The target is a 2Fe-2S ferredoxin-type domain-containing protein from Spirochaetota.

Target sequence: MTIDFILNGEDVSIKAEPLERLSELLRDRFGLSSLMSDCLDGICGKCILLLDGRLVNSCLVPAFKVRGSEVISYEGFRSTEAHETVTRAFKEAGAELCGFCDAAVFMAAGSLLESAERPTDTDINETMSSVYCRCATPSVTLGAVRNAIESTMGGKYNRAR

Starting minibinder sequence: GSPHSQMVAAKLRKQLGESMQDAANVLRELEGKFASPADREEFLRKQRRYVEESEEIARRAAQ

Predicted starting complex, target first:
Amino acid sequence: MTIDFILNGEDVSIKAEPLERLSELLRDRFGLSSLMSDCLDGICGKCILLLDGRLVNSCLVPAFKVRGSEVISYEGFRSTEAHETVTRAFKEAGAELCGFCDAAVFMAAGSLLESAERPTDTDINETMSSVYCRCATPSVTLGAVRNAIESTMGGKYNRAR
Amino acid sequence: GSPHSQMVAAKLRKQLGESMQDAANVLRELEGKFASPADREEFLRKQRRYVEESEEIARRAAQ
């Protein structure tokens, strides 16, 4: 099956088996090494990426599903304003990550910054639960995420006062 | 069980449910486009396996 999609801002076309795992396709054919897939059952969250702006476990996404869609992996996310905001907020909060979960944690946090509406505390907790991370305490990590949202969303929503 | 485990299970059920529905639609799209009856049967076998594995993952996550 020929699959046409946008990958990290570029139009791509590839022949793939329709039910091939997206994480494996992207890692093996496009060299996207940020996509870790140790569990293959969605538990670790290290394969998360954005599919049409929604955070998904790419190890559980069949390749056919990306047809006509936009995929943003960490490699593409790294060049965005949202990435700069997230990484700055984590640094300012002293939330040091160990290098194994960084990509996935920053992707999850970044997805919250792309929301059309202000994320609720439930939204933040749900989204950050997508990644199992042992490198920083949950309270510090969630605090960093809240600060990133405030620095972005505060300006975004202040006009409604 | 844990709160983290329950959140992961809920997310996985939603993602897998959507993908299983879309896989059924892909079969409808490919109907008449297979190069041979054997290719069609192989796709159906892979789709059935995909659905079965997806349901098992969702079931295990819910426990």

All structures here are predicted, and all outcomes are computed from them rather than measured.

In the binder's first helix, Lys11 hydrogen-bonds to the target's Ser130. What does the swap Lys11Leu do? The mutant underperforms in silico, so the starting design remains the parent, the best design so far on which each mutant is built. No reliable bound arrangement is predicted. Leucine's side chain cannot hydrogen-bond, which may contribute.

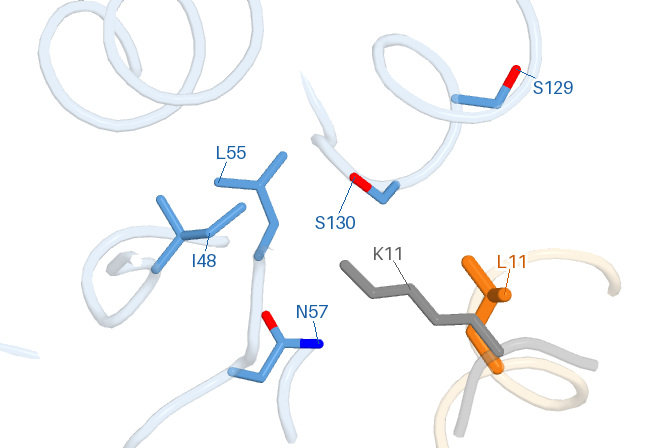
Lys11Leu, with the old side chain gray, the new one orange, and target residues including Asn57, Ser129 and Ser130 blue. Throughout, dashed lines are the polar contacts of just the one model drawn; the text counts only contacts that most of the models share.

Lys46, in the binder's second helix, forms a salt bridge with the target's Glu17. How does Lys46Leu fare? It is inferior by the score and is dropped. This mutant cannot be placed on the target with confidence either. A hydrocarbon side chain is plausibly a poor neighbor for a charged carboxylate.

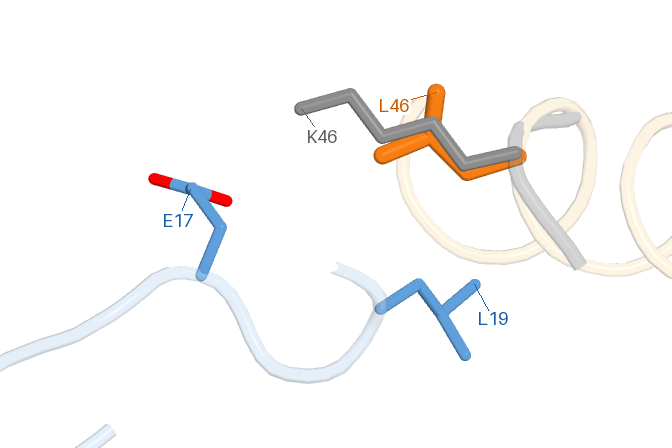
Lys46Leu laid onto the parent's pose, beside target Glu17 and Leu19.

Val26, in the first helix, rests against the target's Phe64. What follows from Val26Leu? This mutant outperforms the parent in silico and replaces it. Leu26 reaches target Pro18 and Leu19 as well as Phe64, suggesting that the longer side chain fills this nonpolar patch better. The pose also shifts: binder His4 and Ser19 gain hydrogen bonds to the backbone of target Val131 and Leu60, respectively, while Lys11 loses its bond to Ser130.

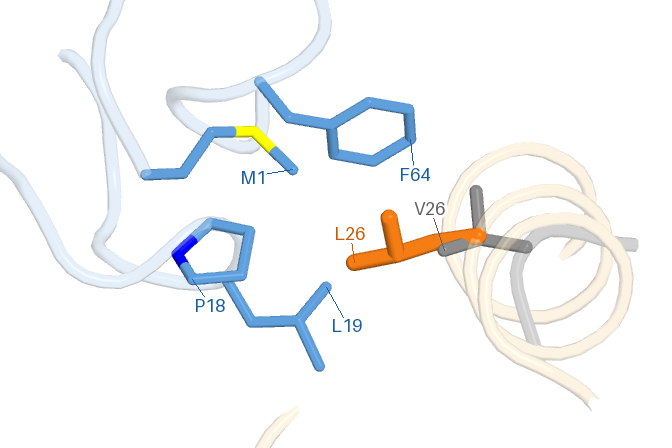
Val26Leu, with the old binder laid onto the new pose, near target Met1, Pro18, Leu19 and Phe64.

Binder Lys11 now only grazes the target's Glu126, Ser129 and Ser130. How does Lys11Met compare? The swap is computed to be unfavorable, and lysine stays. Met11 settles against Ser130, but binder His4 loses its hydrogen bond to target Val131. The added packing may not make up for such changes elsewhere.

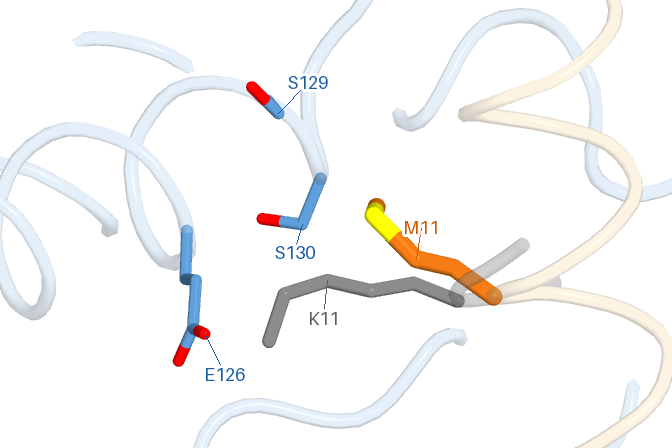
Lys11Met beside target Glu126, Ser129 and Ser130.

In the first helix, Met7 touches target Asn125 and Ser129, while Gln15 lies against Val56, Asn57 and Leu60 and hydrogen-bonds to the Asn57 backbone. What happens with Met7Leu/Gln15His? The mutant is far inferior by the score, and neither swap is kept. Leu7 hardly reaches the target, and His15 retains only Val56. Losing glutamine's backbone hydrogen bond is a likely cost, although the effects of the two swaps cannot be separated.

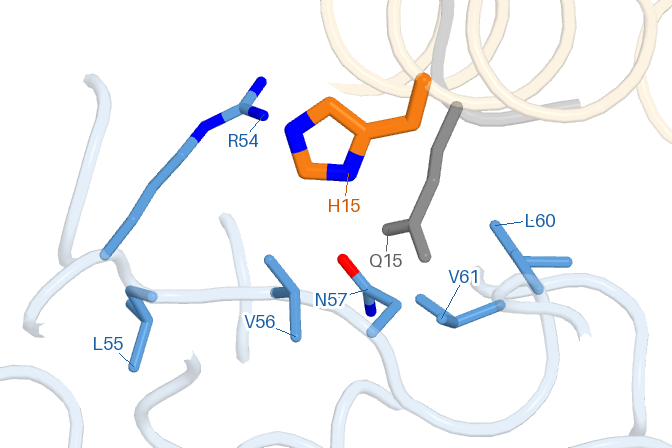
Gln15His among target residues including Val56, Asn57 and Leu60.

Tyr50, in the second helix, contacts target Leu19, Arg21 and Pro62, and its backbone hydrogen-bonds to Arg21. What is the effect of Tyr50Glu? It underperforms in silico by a wide margin and is discarded. The prediction yields no dependable pose. Glutamate might seem a natural partner for Arg21, but it probably strips away the ring's packing and puts a charge against largely nonpolar surface.

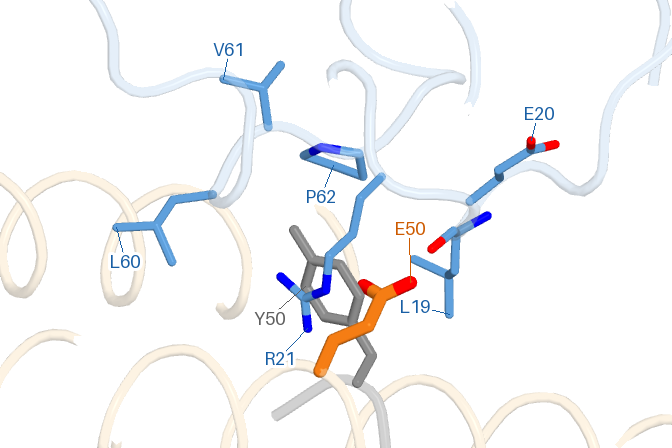
Tyr50Glu laid onto the parent's pose, near target Leu19, Arg21 and Pro62.

Given the light contact of binder Lys11 with target Glu126, Ser129 and Ser130, what does Lys11His bring? This mutant is inferior by the score, so the parent stands. His11 leans on Ser130, but binder His4 loses its bond to Val131, and binder Leu26 and Tyr50 both leave target Leu19. As with methionine, a small local gain seems to disturb the fit elsewhere.

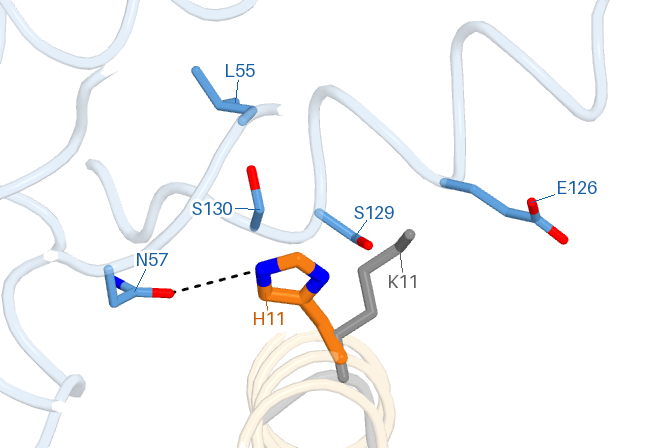
Lys11His near target residues including Glu126, Ser129 and Ser130.

Phe43, in the second helix, sits against the target's Leu19. How does Phe43Val turn out? It is computed to be unfavorable, and phenylalanine is retained. Val43 makes no consistent contact with the target, and binder Ser54 loses a hydrogen bond to target Arg21. Valine is presumably too short to span the gap that the ring fills.

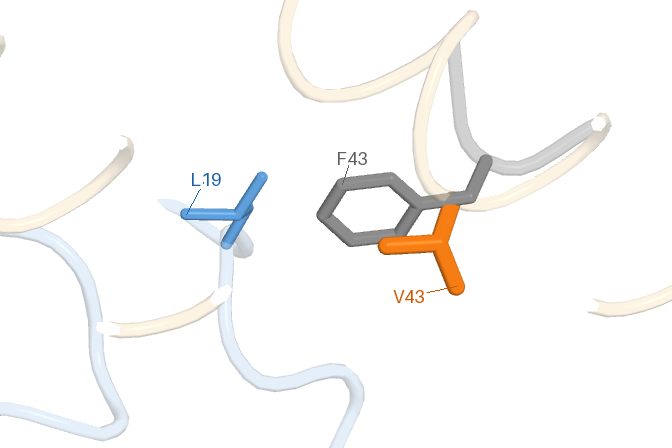
Phe43Val with target Leu19.

Binder Lys11 still just brushes target Glu126, Ser129 and Ser130. What about Lys11Val? The mutant is about level with the parent by the score and is not carried forward. Val11 touches Ser130, and binder Gln15 gains a hydrogen bond to target Asn57. Lysine's charge thus appears dispensable in this parent. Compact valine may fit more easily than methionine or histidine, as it leaves the His4 bond intact.

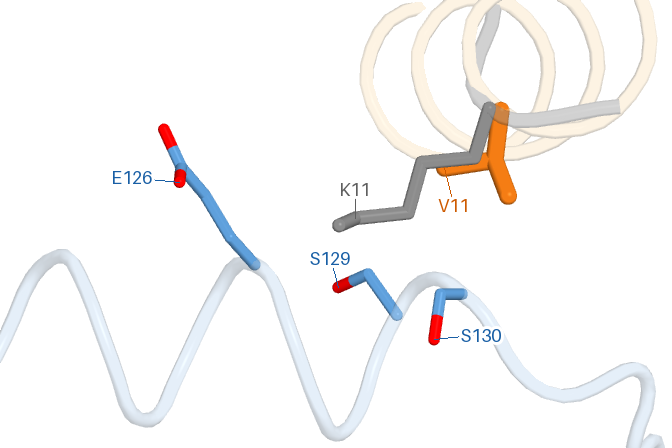
Lys11Val beside target Glu126, Ser129 and Ser130.

The ring of binder Tyr50 lies among target Leu19, Arg21 and Pro62. What comes of removing its hydroxyl with Tyr50Phe? The mutant is superior by the score and becomes the parent, with Leu26 carried along. Phe50 keeps Arg21, Pro62 and the backbone hydrogen bond, and exchanges Leu19 for Val61. Binder Leu12 and Ile57 also pick up target Leu60 and Cys39, respectively. The site seems to suit an aromatic ring without a polar tip, which is costly to bury unless it finds a partner.

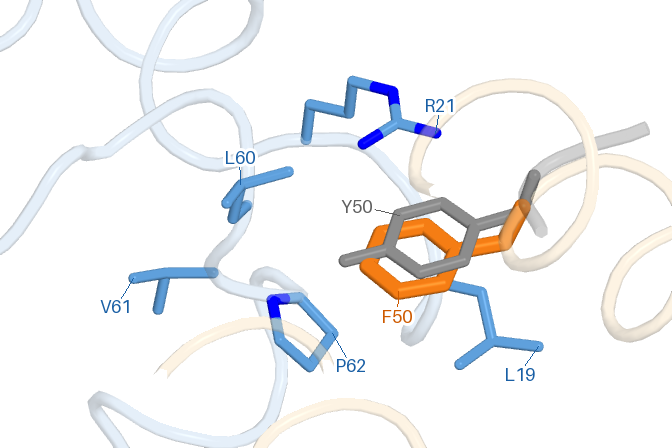
Tyr50Phe among target Leu19, Arg21, Leu60, Val61 and Pro62.

Binder Lys46 still pairs with the target's Glu17. Where does Lys46Asn land? It is computed to be roughly neutral, and the parent is unchanged. Asn46 gives up the salt bridge and touches target Leu19, while binder Leu26 and Phe43 gain target Met1 and Pro18, respectively. Those contacts may offset the lost charge pair.

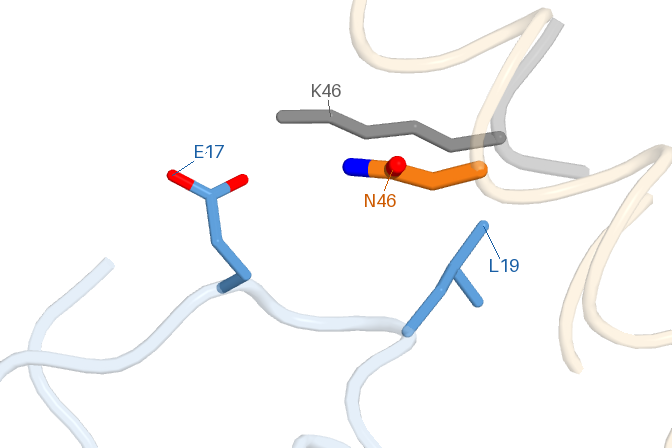
Lys46Asn beside target Glu17 and Leu19.

And if the same lysine, bridged to target Glu17, undergoes the swap Lys46Val? The mutant underperforms in silico and is set aside. Val46 also touches Leu19, but with no gains elsewhere. Since leucine and valine both fall short where asparagine holds level, a polar side chain seems preferable next to Glu17.

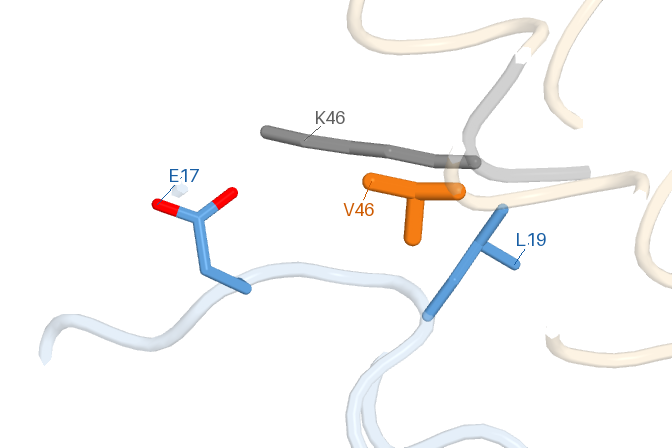
Lys46Val beside target Glu17 and Leu19.

Glu53, in the second helix, makes a salt bridge with the target's Arg21. How does Glu53Val perform? It about matches the parent in silico and is not adopted. Val53 lies against Arg21, whose side chain has a nonpolar stretch, so packing may substitute for the charge pair.

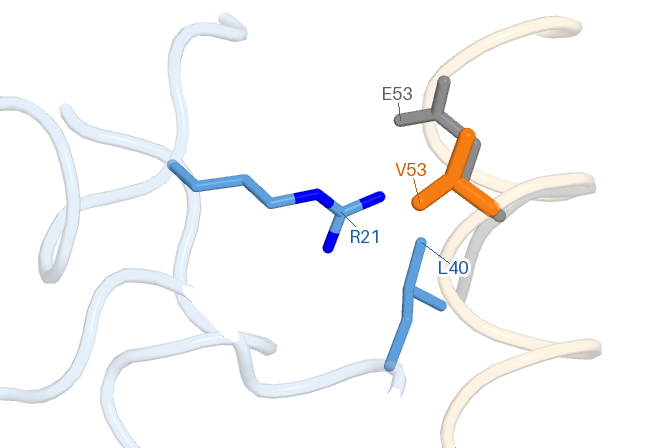
Glu53Val with target Arg21 and Leu40.

Glu18, in the first helix, forms a salt bridge with target Arg54, and binder Phe50 contacts Arg21, Val61 and Pro62. What results from Glu18Trp/Phe50Ile? The pair is computed to be strongly unfavorable and is rejected. No trustworthy pose emerges. Losing the ring at position 50 would echo Tyr50Glu, but replacing a salt bridge with bulky tryptophan could matter just as much.

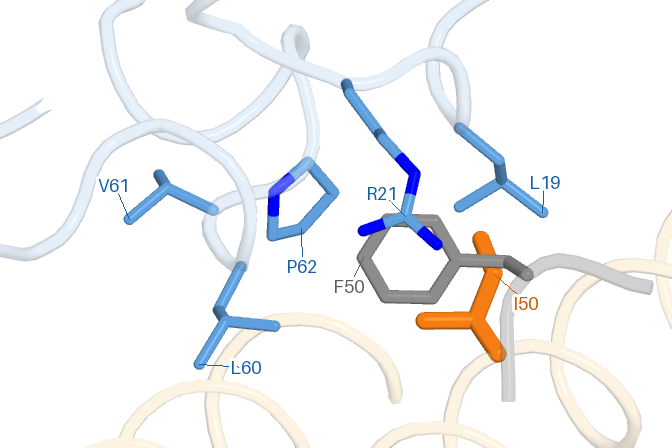
Phe50Ile among target Leu19, Arg21, Leu60, Val61 and Pro62.

In the first helix, Leu12 touches target Cys44, Asn57 and Leu60, while Ala23 scarcely reaches Leu19 and Phe64. What does Leu12Ile/Ala23Ile do? It outperforms the parent in silico, and both swaps are carried forward. Ile12 keeps only Leu60, whereas Ile23 nestles against target Leu19 and Pro62. Binder Asp22 and Leu26 lose target Phe64 and Pro18, respectively. Filling the space left by alanine is a plausible benefit, but neither swap is tested alone.

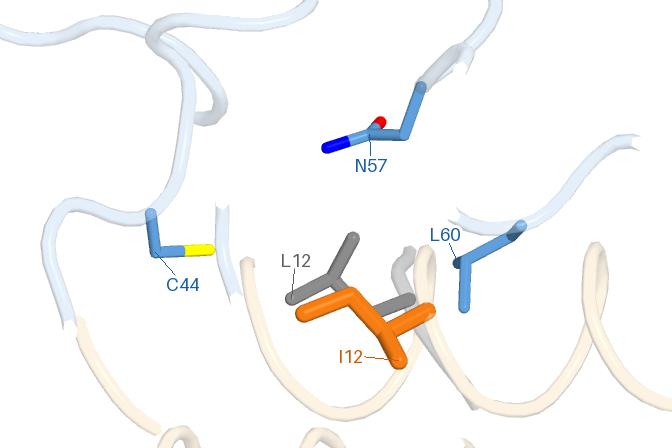
Leu12Ile near target Cys44, Asn57 and Leu60.

Arg49, in the second helix, has only glancing contact with the target's Arg21. How does Arg49Met compare? The score is essentially unchanged, and arginine stays. Met49 likewise only skims Arg21, so this position probably contributes little to the interface.

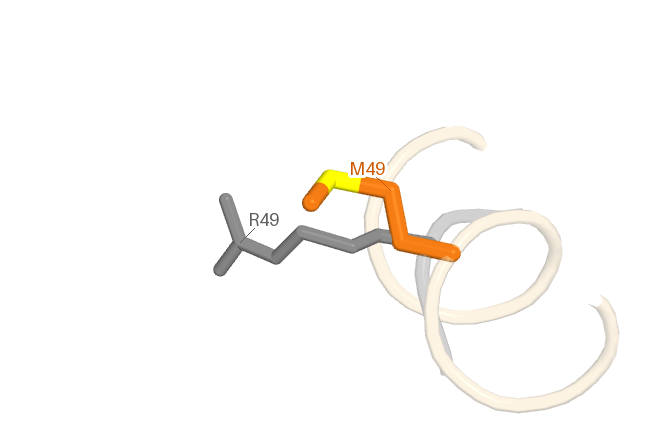
Arg49Met, with no target residue close enough to be drawn.

Binder Ile23 contacts target Leu19 and Pro62, and binder Leu26 contacts Phe64. What is the effect of Ile23Leu/Leu26Phe? The mutant is on a par with the parent in silico, so the parent is kept. Leu23 turns to Phe64, Phe26 spreads over target Met1, Pro18, Phe64 and Arg67, and binder Asp22 regains Phe64. These gains may merely balance the packing that Ile23 provided; a broader set of contacts need not improve a design.

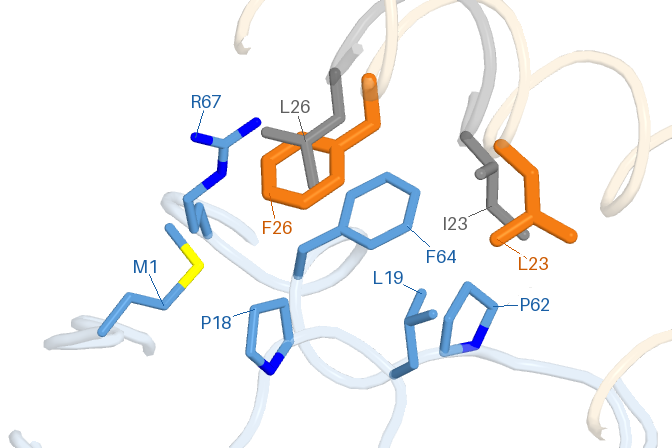
Ile23Leu/Leu26Phe among target Met1, Pro18, Leu19, Pro62, Phe64 and Arg67.

The best design overall carries Leu12Ile/Ala23Ile/Val26Leu/Tyr50Phe. It is far superior to the start by the score, and its interface is predicted with confidence.

Final sequence: GSPHSQMVAAKIRKQLGESMQDIANLLRELEGKFASPADREEFLRKQRRFVEESEEIARRAAQ

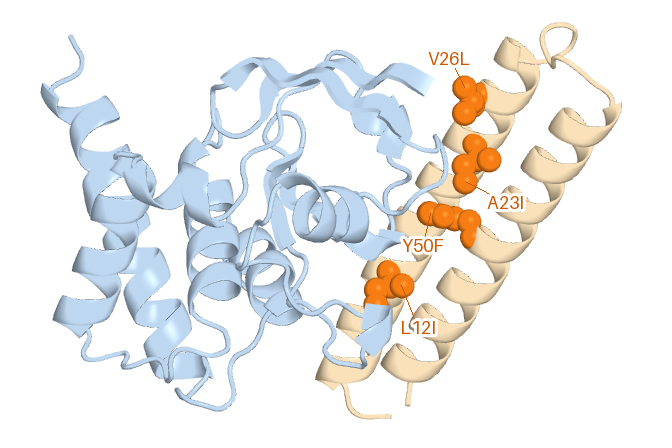
The final complex, with the target pale blue, the binder pale orange, and side chains that differ from the start as orange spheres.

The predictions favor a binder that covers the target's nonpolar surface at Leu19, Leu60, Val61, Pro62 and Phe64. Binder position 50 does best with phenylalanine, position 43 prefers phenylalanine to valine, and position 26 prefers leucine to valine. Isoleucines at 12 and 23 are favored as a pair.

Polar contacts surround this core in the final model. Binder Gln15 and Ser19 hydrogen-bond to the target backbone at Asn57 and Leu60, and Ser54 bonds to target Arg21. Binder Asp22, Glu29, Lys46 and Glu53 pair with target Lys65, Arg67, Glu17 and Arg21, respectively. The two of these bridges that are tested appear replaceable, since asparagine is tolerated at 46 and valine at 53. Position 11 accepts lysine or valine, and position 49 arginine or methionine.

The predictions disfavor glutamate at 50, leucine or valine at 46, and leucine, methionine or histidine at 11. They also weigh heavily against Met7Leu/Gln15His and Glu18Trp/Phe50Ile, without showing which swap in either pair is responsible.